The target is UPF0260 protein EAZ99_13495, from Alphaproteobacteria.

Target sequence: MVDHTRFWLTKPMEDMTEAEWESLCDGCGKCCTFTLENDDTGDLFRTRVACRLFDSAACGCSDYANRFATVPTCIRLTPATVPTLDFLPVSCAYRLVAAGCDLPDWHHLVSGDRETIHREGWSVRHQTISEAQLEEDGTDPEDYITRWRRPPLPPKPPRRTRAALKRPREKGI

Starting nanobody, numbered sequentially along the chain: EVQLVESGGGVVQPGGSLRLSCVASRIRFRNFMKAWYRQTPGNQRDWLATIIRGDVTQYADSVKGRFTVSRDNAKNTVYLQMNSLRPEDTALYYCRDEGRNYWGQGTLVTVSS

Predicted complex (target, then binder):
């Protein structure tokens, strides 16, 4: 009997149902924030600036179903593309699963509680400023460079998956 | 101040090609994500293509297979290679640093016989 409650360990990403695929998102909100890249080194500089559709209190997209109509540049995560997206946080469930890792203890599929990530401080909840506010204030994303806290990660992956966990150098003020 | 300068527009026949350039000046940080848009009179800007970190690309259905976005970080330049141009591609073309809220002057592309 296959243990279907831990599908992310046994099922290839391309074989997941839509419901299984969508359930992997930990709700961290980091992919809805903008990132800068240093001109010389290529190092990433994360910012607190979030997509205009991002609800900071809910820590999620306010119009997920229609997001492309409003924000056509929104990045689509698919089984085919996720392994190539080295800019995703190393804690991103899609990145972890692509690398063959288990999910961390704070992930809702493990803990049973969607609030754990927020309560423990691993999400961007209440820590973002909308890009619309930058427009109003006349400020630039460089004014909002930050370093997001790193959550505990699962045990190290098998050697075959090291490339999928490689992350760009991140810098902060 | 950061400026974006689009160039490479012009008049071309249907089925023709153009390569647009977008040069950014006075950037200590380049945007991780750059995009191309176009606008016809009386309409909102339409998104065409996005490039992320220089090698991850996304395209609008209307241009997929005909347009290719690329960038040369050494020149701080993003390109839009436009092939198999059609009269409906006639527009003012803009590049944009996603996450920054400014627009350049654009470059005009006219596709006519």

All structures and binding effects here are model predictions, and experiments might tell a different story.

## Mutant 1: R30Y

We begin in the binder's CDR1, where R30 forms salt bridges with the target's E37 and D39. With tyrosine there, the mutant ranks about level with our template, the best design so far, which stays. Y30 gives up the salt bridges but lies against D39 and keeps a backbone hydrogen bond to E37, so the charge seems dispensable.

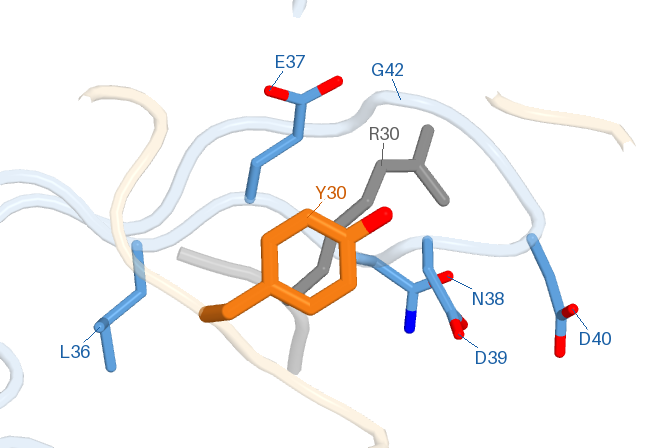
R30Y near target E37 and D39, with the old side chain gray, the new one orange and target residues blue. In every panel, a dashed line is a polar contact in that particular model; the description keeps to bonds found in a majority of the models.

## Mutant 2: R28N, F32W, Q58I, N101H

In CDR1, R28 pairs its backbone with target D39, and F32 rests on T35, L44 and F87. In CDR2, Q58 hydrogen-bonds to the target backbone at C74 and R76, while CDR3's N101 touches E135. The calculation disfavors this set. N28 keeps its bond and H101 adds contacts, but W32 trades L44 for I75, and I58 has no steady partner. Losing glutamine's hydrogen bonds is one plausible cause.

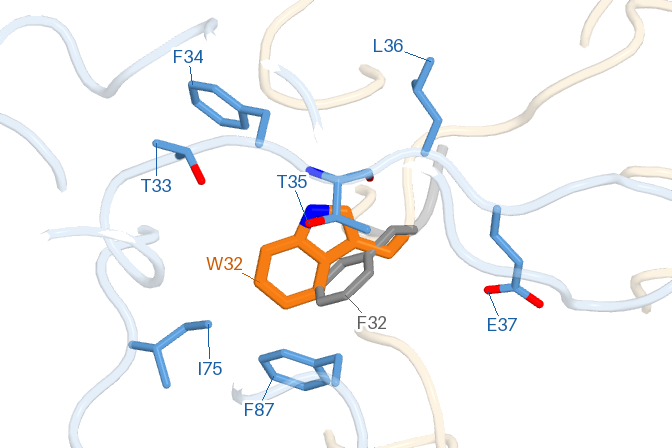
F32W beside target T35, I75 and F87.

## Mutant 3: R30A, A35L, I52Q, Q58S

Again we change R30 and Q58, now alongside A35, which grazes target T73, and CDR2's I52, which sits on I75 and F87. This mutant ranks worse. L35 reaches T73, but A30 keeps only its backbone bond, and Q52 and S58 hardly meet the target. CDR2's lost greasy and polar contacts may be responsible, though no substitution is isolated.

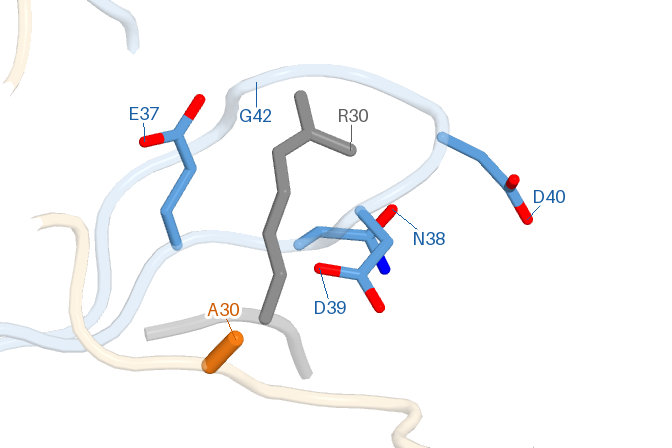
R30A with target E37 and D39.

## Mutant 4: F29W, A35L

The binder's F29, in CDR1, nestles among target L36, F45, E142 and I145, while A35 only brushes T73. Enlarging both is disfavored. W29 keeps those partners and adds E37 and N38, and L35 meets T73, yet framework R71 loses its salt bridge to E37. The added bulk may shift the fit.

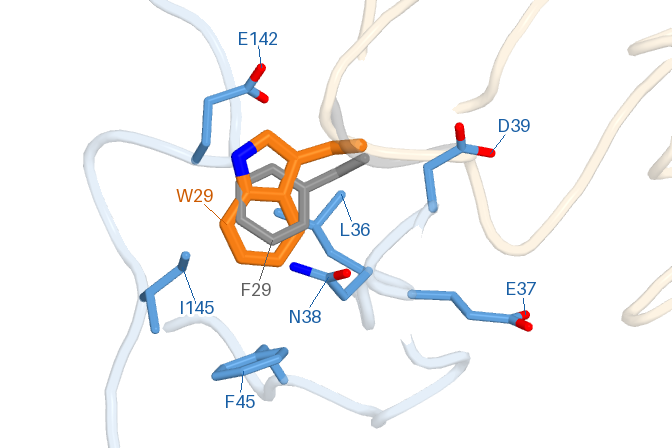
F29W among target L36, F45, E142 and I145.

## Mutant 5: E98H, N101Y

Now to CDR3, where E98 lies against target T73 and N101 against E135. The ranking is essentially unchanged. H98 contacts F34 instead, and Y101 adds a hydrogen bond to E131. Perhaps gains and losses cancel, or perhaps neither matters much.

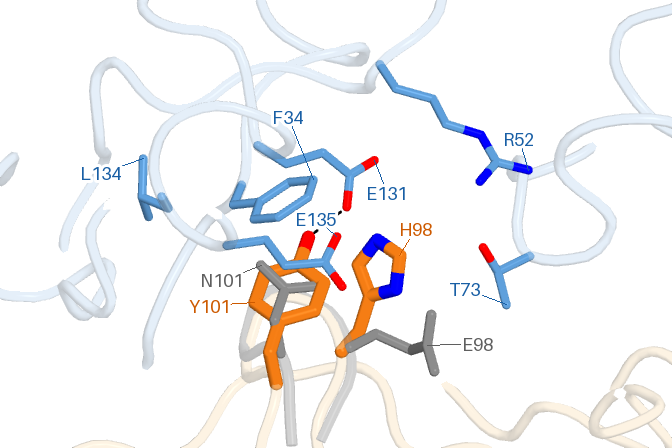
N101Y and E98H with target F34, T73, E131 and E135.

## Mutant 6: R28N, F32K, A35V, R100M

Three of these residues are familiar: R28 by target D39, F32 on T35, L44 and F87, and A35 near T73. CDR3's R100 touches P141 and forms a salt bridge with E142. The calculation is indifferent to the combination. N28 keeps its bond, V35 reaches T73, K32 retains F87 and pairs its backbone with T35, and M100 retains P141. Apparently neither the ring at 32 nor the charge at 100 is essential.

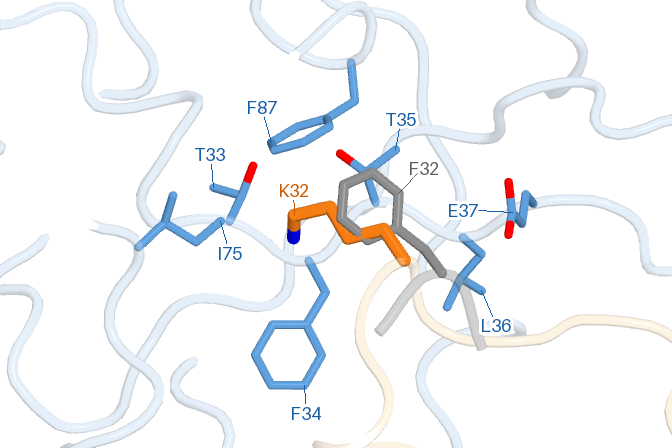
F32K next to target T35 and F87.

## Mutant 7: N101Y

Here we replace only N101, the neighbor of target E135. The mutant ties with the template. Y101 again hydrogen-bonds to E131, so an extra bond need not improve predicted binding, possibly because water serves that glutamate equally well.

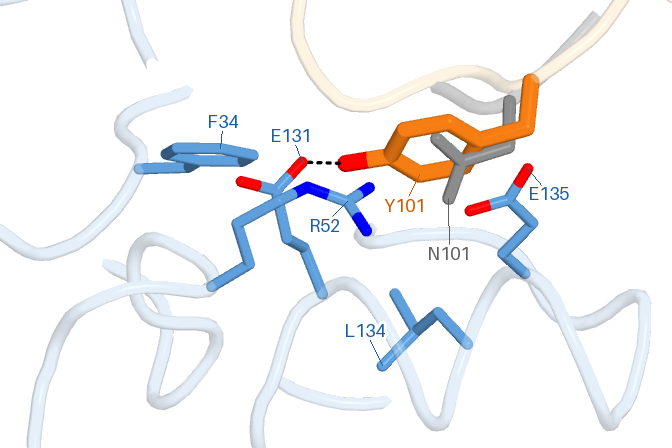
N101Y alongside target E131 and E135.

## Mutant 8: R53H, G99A

In CDR2, R53 lies across target L44 and F87 and forms a salt bridge with D86. CDR3's G99 skims F34 and P141. This pair is favored by the calculation and becomes the template. H53 keeps L44 and swaps the salt bridge for a hydrogen bond to E37, while A99 touches F34. A compact polar residue may suit position 53, but we cannot yet divide the credit.

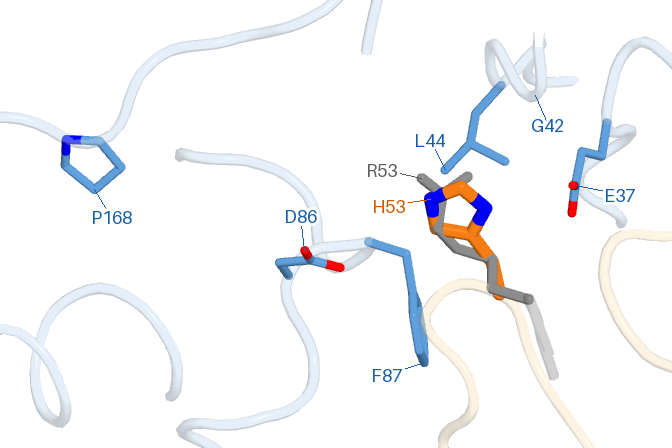
R53H amid target E37, L44, D86 and F87.

## Mutant 9: F32V

In the new template, F32 covers target T35, L44 and F87 and pairs its backbone with T35. Valine ranks about the same and is not adopted. It lets go of L44 but keeps the rest, suggesting that a small side chain suffices.

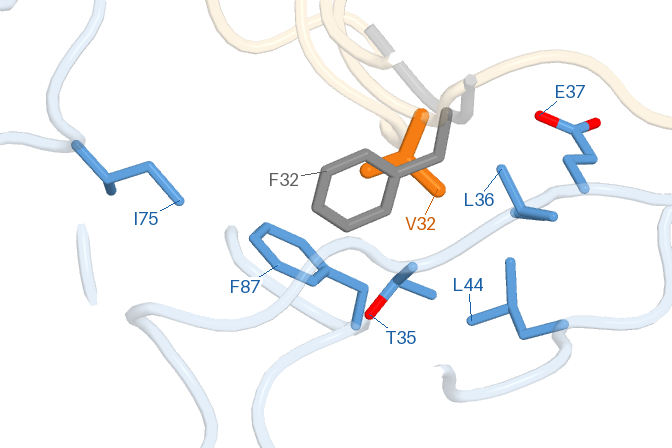
F32V with target T35, L44 and F87.

## Mutant 10: R26F, R30G, F32Q, M33Q

All four lie in CDR1. R26 forms salt bridges with target D39 and D40, R30 does so with E37 and D39, F32 sits as before, and M33 touches I75. The ranking scarcely moves. F26 has no lasting contact, but G30 and Q32 preserve the backbone bonds, and Q33 still meets I75. This stretch probably depends more on its main chain than on its charges.

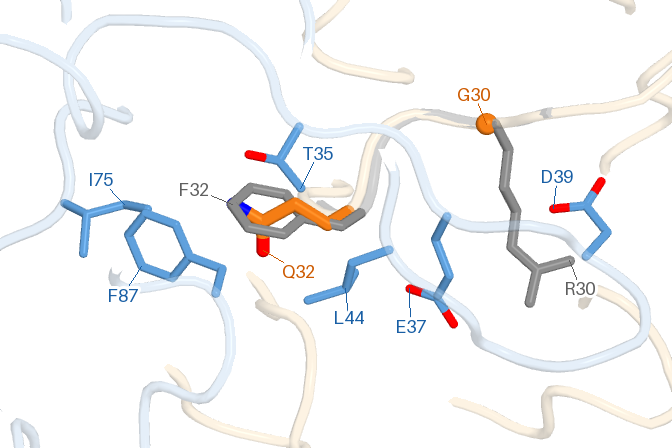
F32Q and R30G near target T35, E37, D39 and F87.

## Mutant 11: A99G

We return A99, which rests on target F34, to glycine. The mutant ranks better and takes over as template. G99 hardly touches F34 or E131, while in CDR1 the backbone pairing with D39 passes from R28 to I27. These contacts do not readily explain the gain. Only R53H now differs from the start, so it earns the credit for mutant 8.

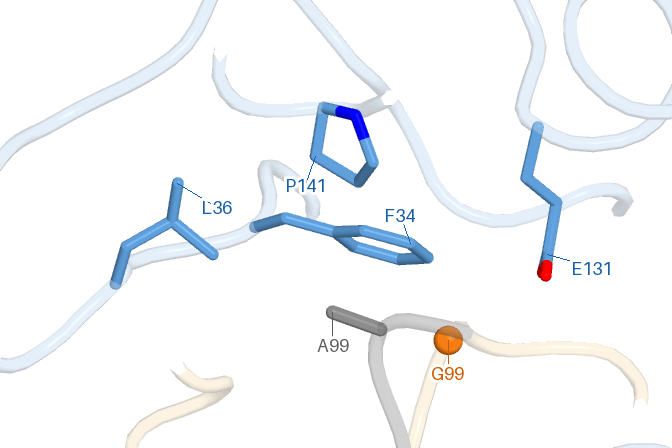
A99G near target F34, E131 and P141.

## Mutant 12: F32V, R100Y

F32 still contacts target T35, L44 and F87, and R100 now forms salt bridges with D140 and E142. Changing both makes no clear difference, so the template stays. V32 behaves as before, while Y100 spreads over L36, D140, P141 and E142 and hydrogen-bonds to E142. Its ring and hydroxyl may compensate for the lost charge.

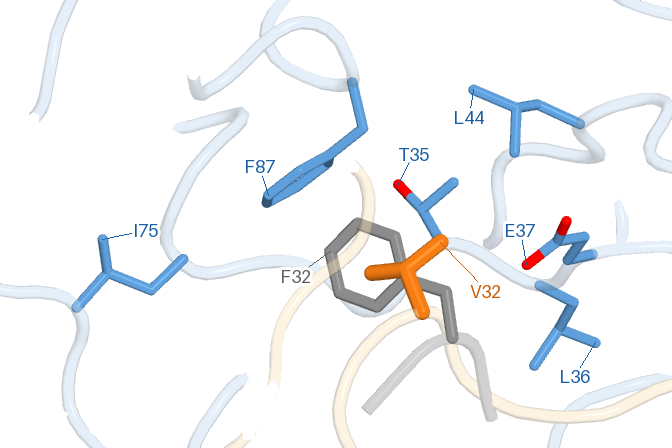
F32V beside target T35, L44 and F87.

## Mutant 13: R30F

R30 currently has a salt bridge to target D39 and a backbone bond to E37. Phenylalanine is neither favored nor disfavored. F30 leans on both residues and keeps the backbone bond, which again appears to matter more than the side chain.

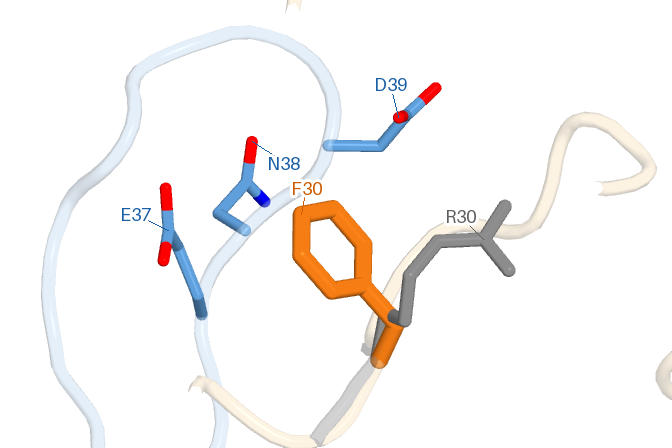
R30F with target E37, N38 and D39.

## Mutant 14: I27Y, F32L, T50V, Q58R

In CDR1, I27 hydrogen-bonds through its backbone to target D39, and F32 occupies its usual patch. In CDR2, T50 grazes T73, and Q58 bonds to the backbone of C74 and R76. The result ranks worse. L32 keeps the old partners and V50 meets T73, but Y27 largely leaves D39. R58 still finds backbone partners, yet brings a positive charge close to target R76. That repulsion or the loss at 27 could be the cost.

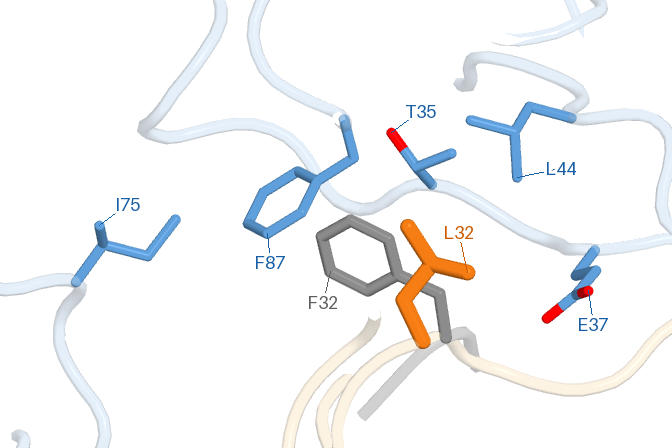
F32L among target T35, E37, L44 and F87.

## Mutant 15: F29M, F32W

We change two CDR1 rings: F29, among target L36, F45, E142 and I145, and F32, on T35, L44 and F87. The calculation disfavors the pair. M29 retains only L36 and F45, and W32 again exchanges L44 for I75. Methionine may underfill its site, or tryptophan may be too large for its own.

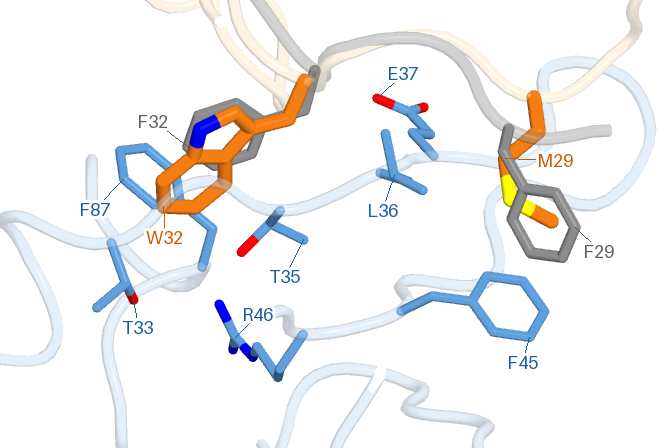
F32W and F29M with target T35, L36, F45 and F87.

## Mutant 16: R28L, F32V, H53S, R100Y

R28 now only skirts target E37, N38 and D39, while H53 hydrogen-bonds to E37 and touches L44 and F87. F32 and R100 sit as they did before mutant 12. This combination ranks better and becomes the template. L28 settles against N38 and F45, S53 keeps E37 and F87, V32 contacts T35, E37 and F87, and Y100 covers D140 through E142. Since F32V with R100Y was neutral, the gain probably requires R28L, H53S or both. Leucine against the greasy F45 is an attractive explanation, though untested alone.

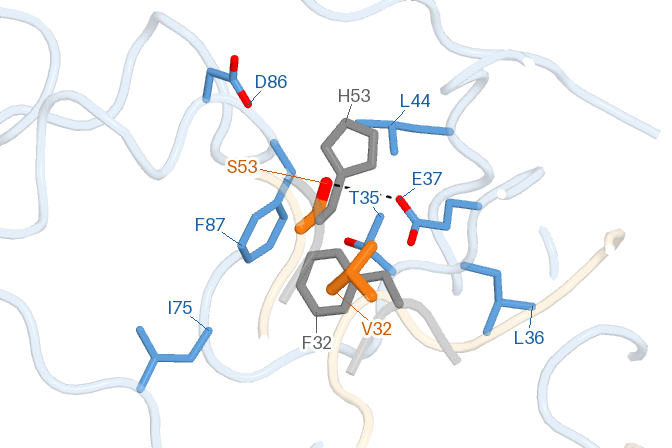
F32V and H53S near target T35, E37, L44 and F87.

## What this target wants

Mutant 16 is the best design overall. It ranks far better than the start, with a confidently predicted interface, and carries R28L, F32V, R53S and R100Y.

Final sequence: EVQLVESGGGVVQPGGSLRLSCVASRILFRNVMKAWYRQTPGNQRDWLATIISGDVTQYADSVKGRFTVSRDNAKNTVYLQMNSLRPEDTALYYCRDEGYNYWGQGTLVTVSS

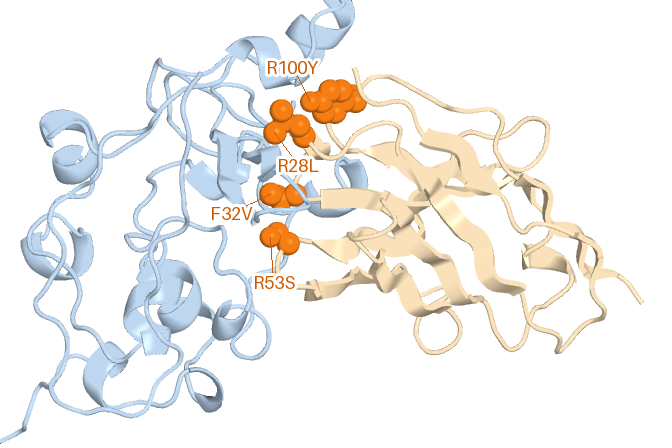
The final complex, with the target pale blue, the binder pale orange and side chains that differ from the start as orange spheres.

The predictions favor a CDR1 whose backbone pairs with target T35, E37 and D39. Along it, they favor phenylalanine at binder position 29, against target L36, F45 and I145, and probably leucine at 28. Position 30 tolerates varied side chains, and valine is enough at 32.

In CDR2, they favor a compact hydrogen-bonding residue at 53, facing target E37, over arginine. They also support keeping hydrophobic I52 against target I75 and F87, and neutral, polar Q58 by the backbone of C74 and R76. In CDR3, glycine is preferred to alanine at 99, and either tyrosine or arginine suits 100, beside target D140 and E142.

Be wary of replacing the binder's F29 or Q58, especially with a positive charge near target R76, and of tryptophan at 32 or leucine at 35. Each appears only in disfavored mutants, though always with other substitutions. And although this target surface is acidic, the predictions favor well-fitting side chains and backbone pairing over simply supplying arginines.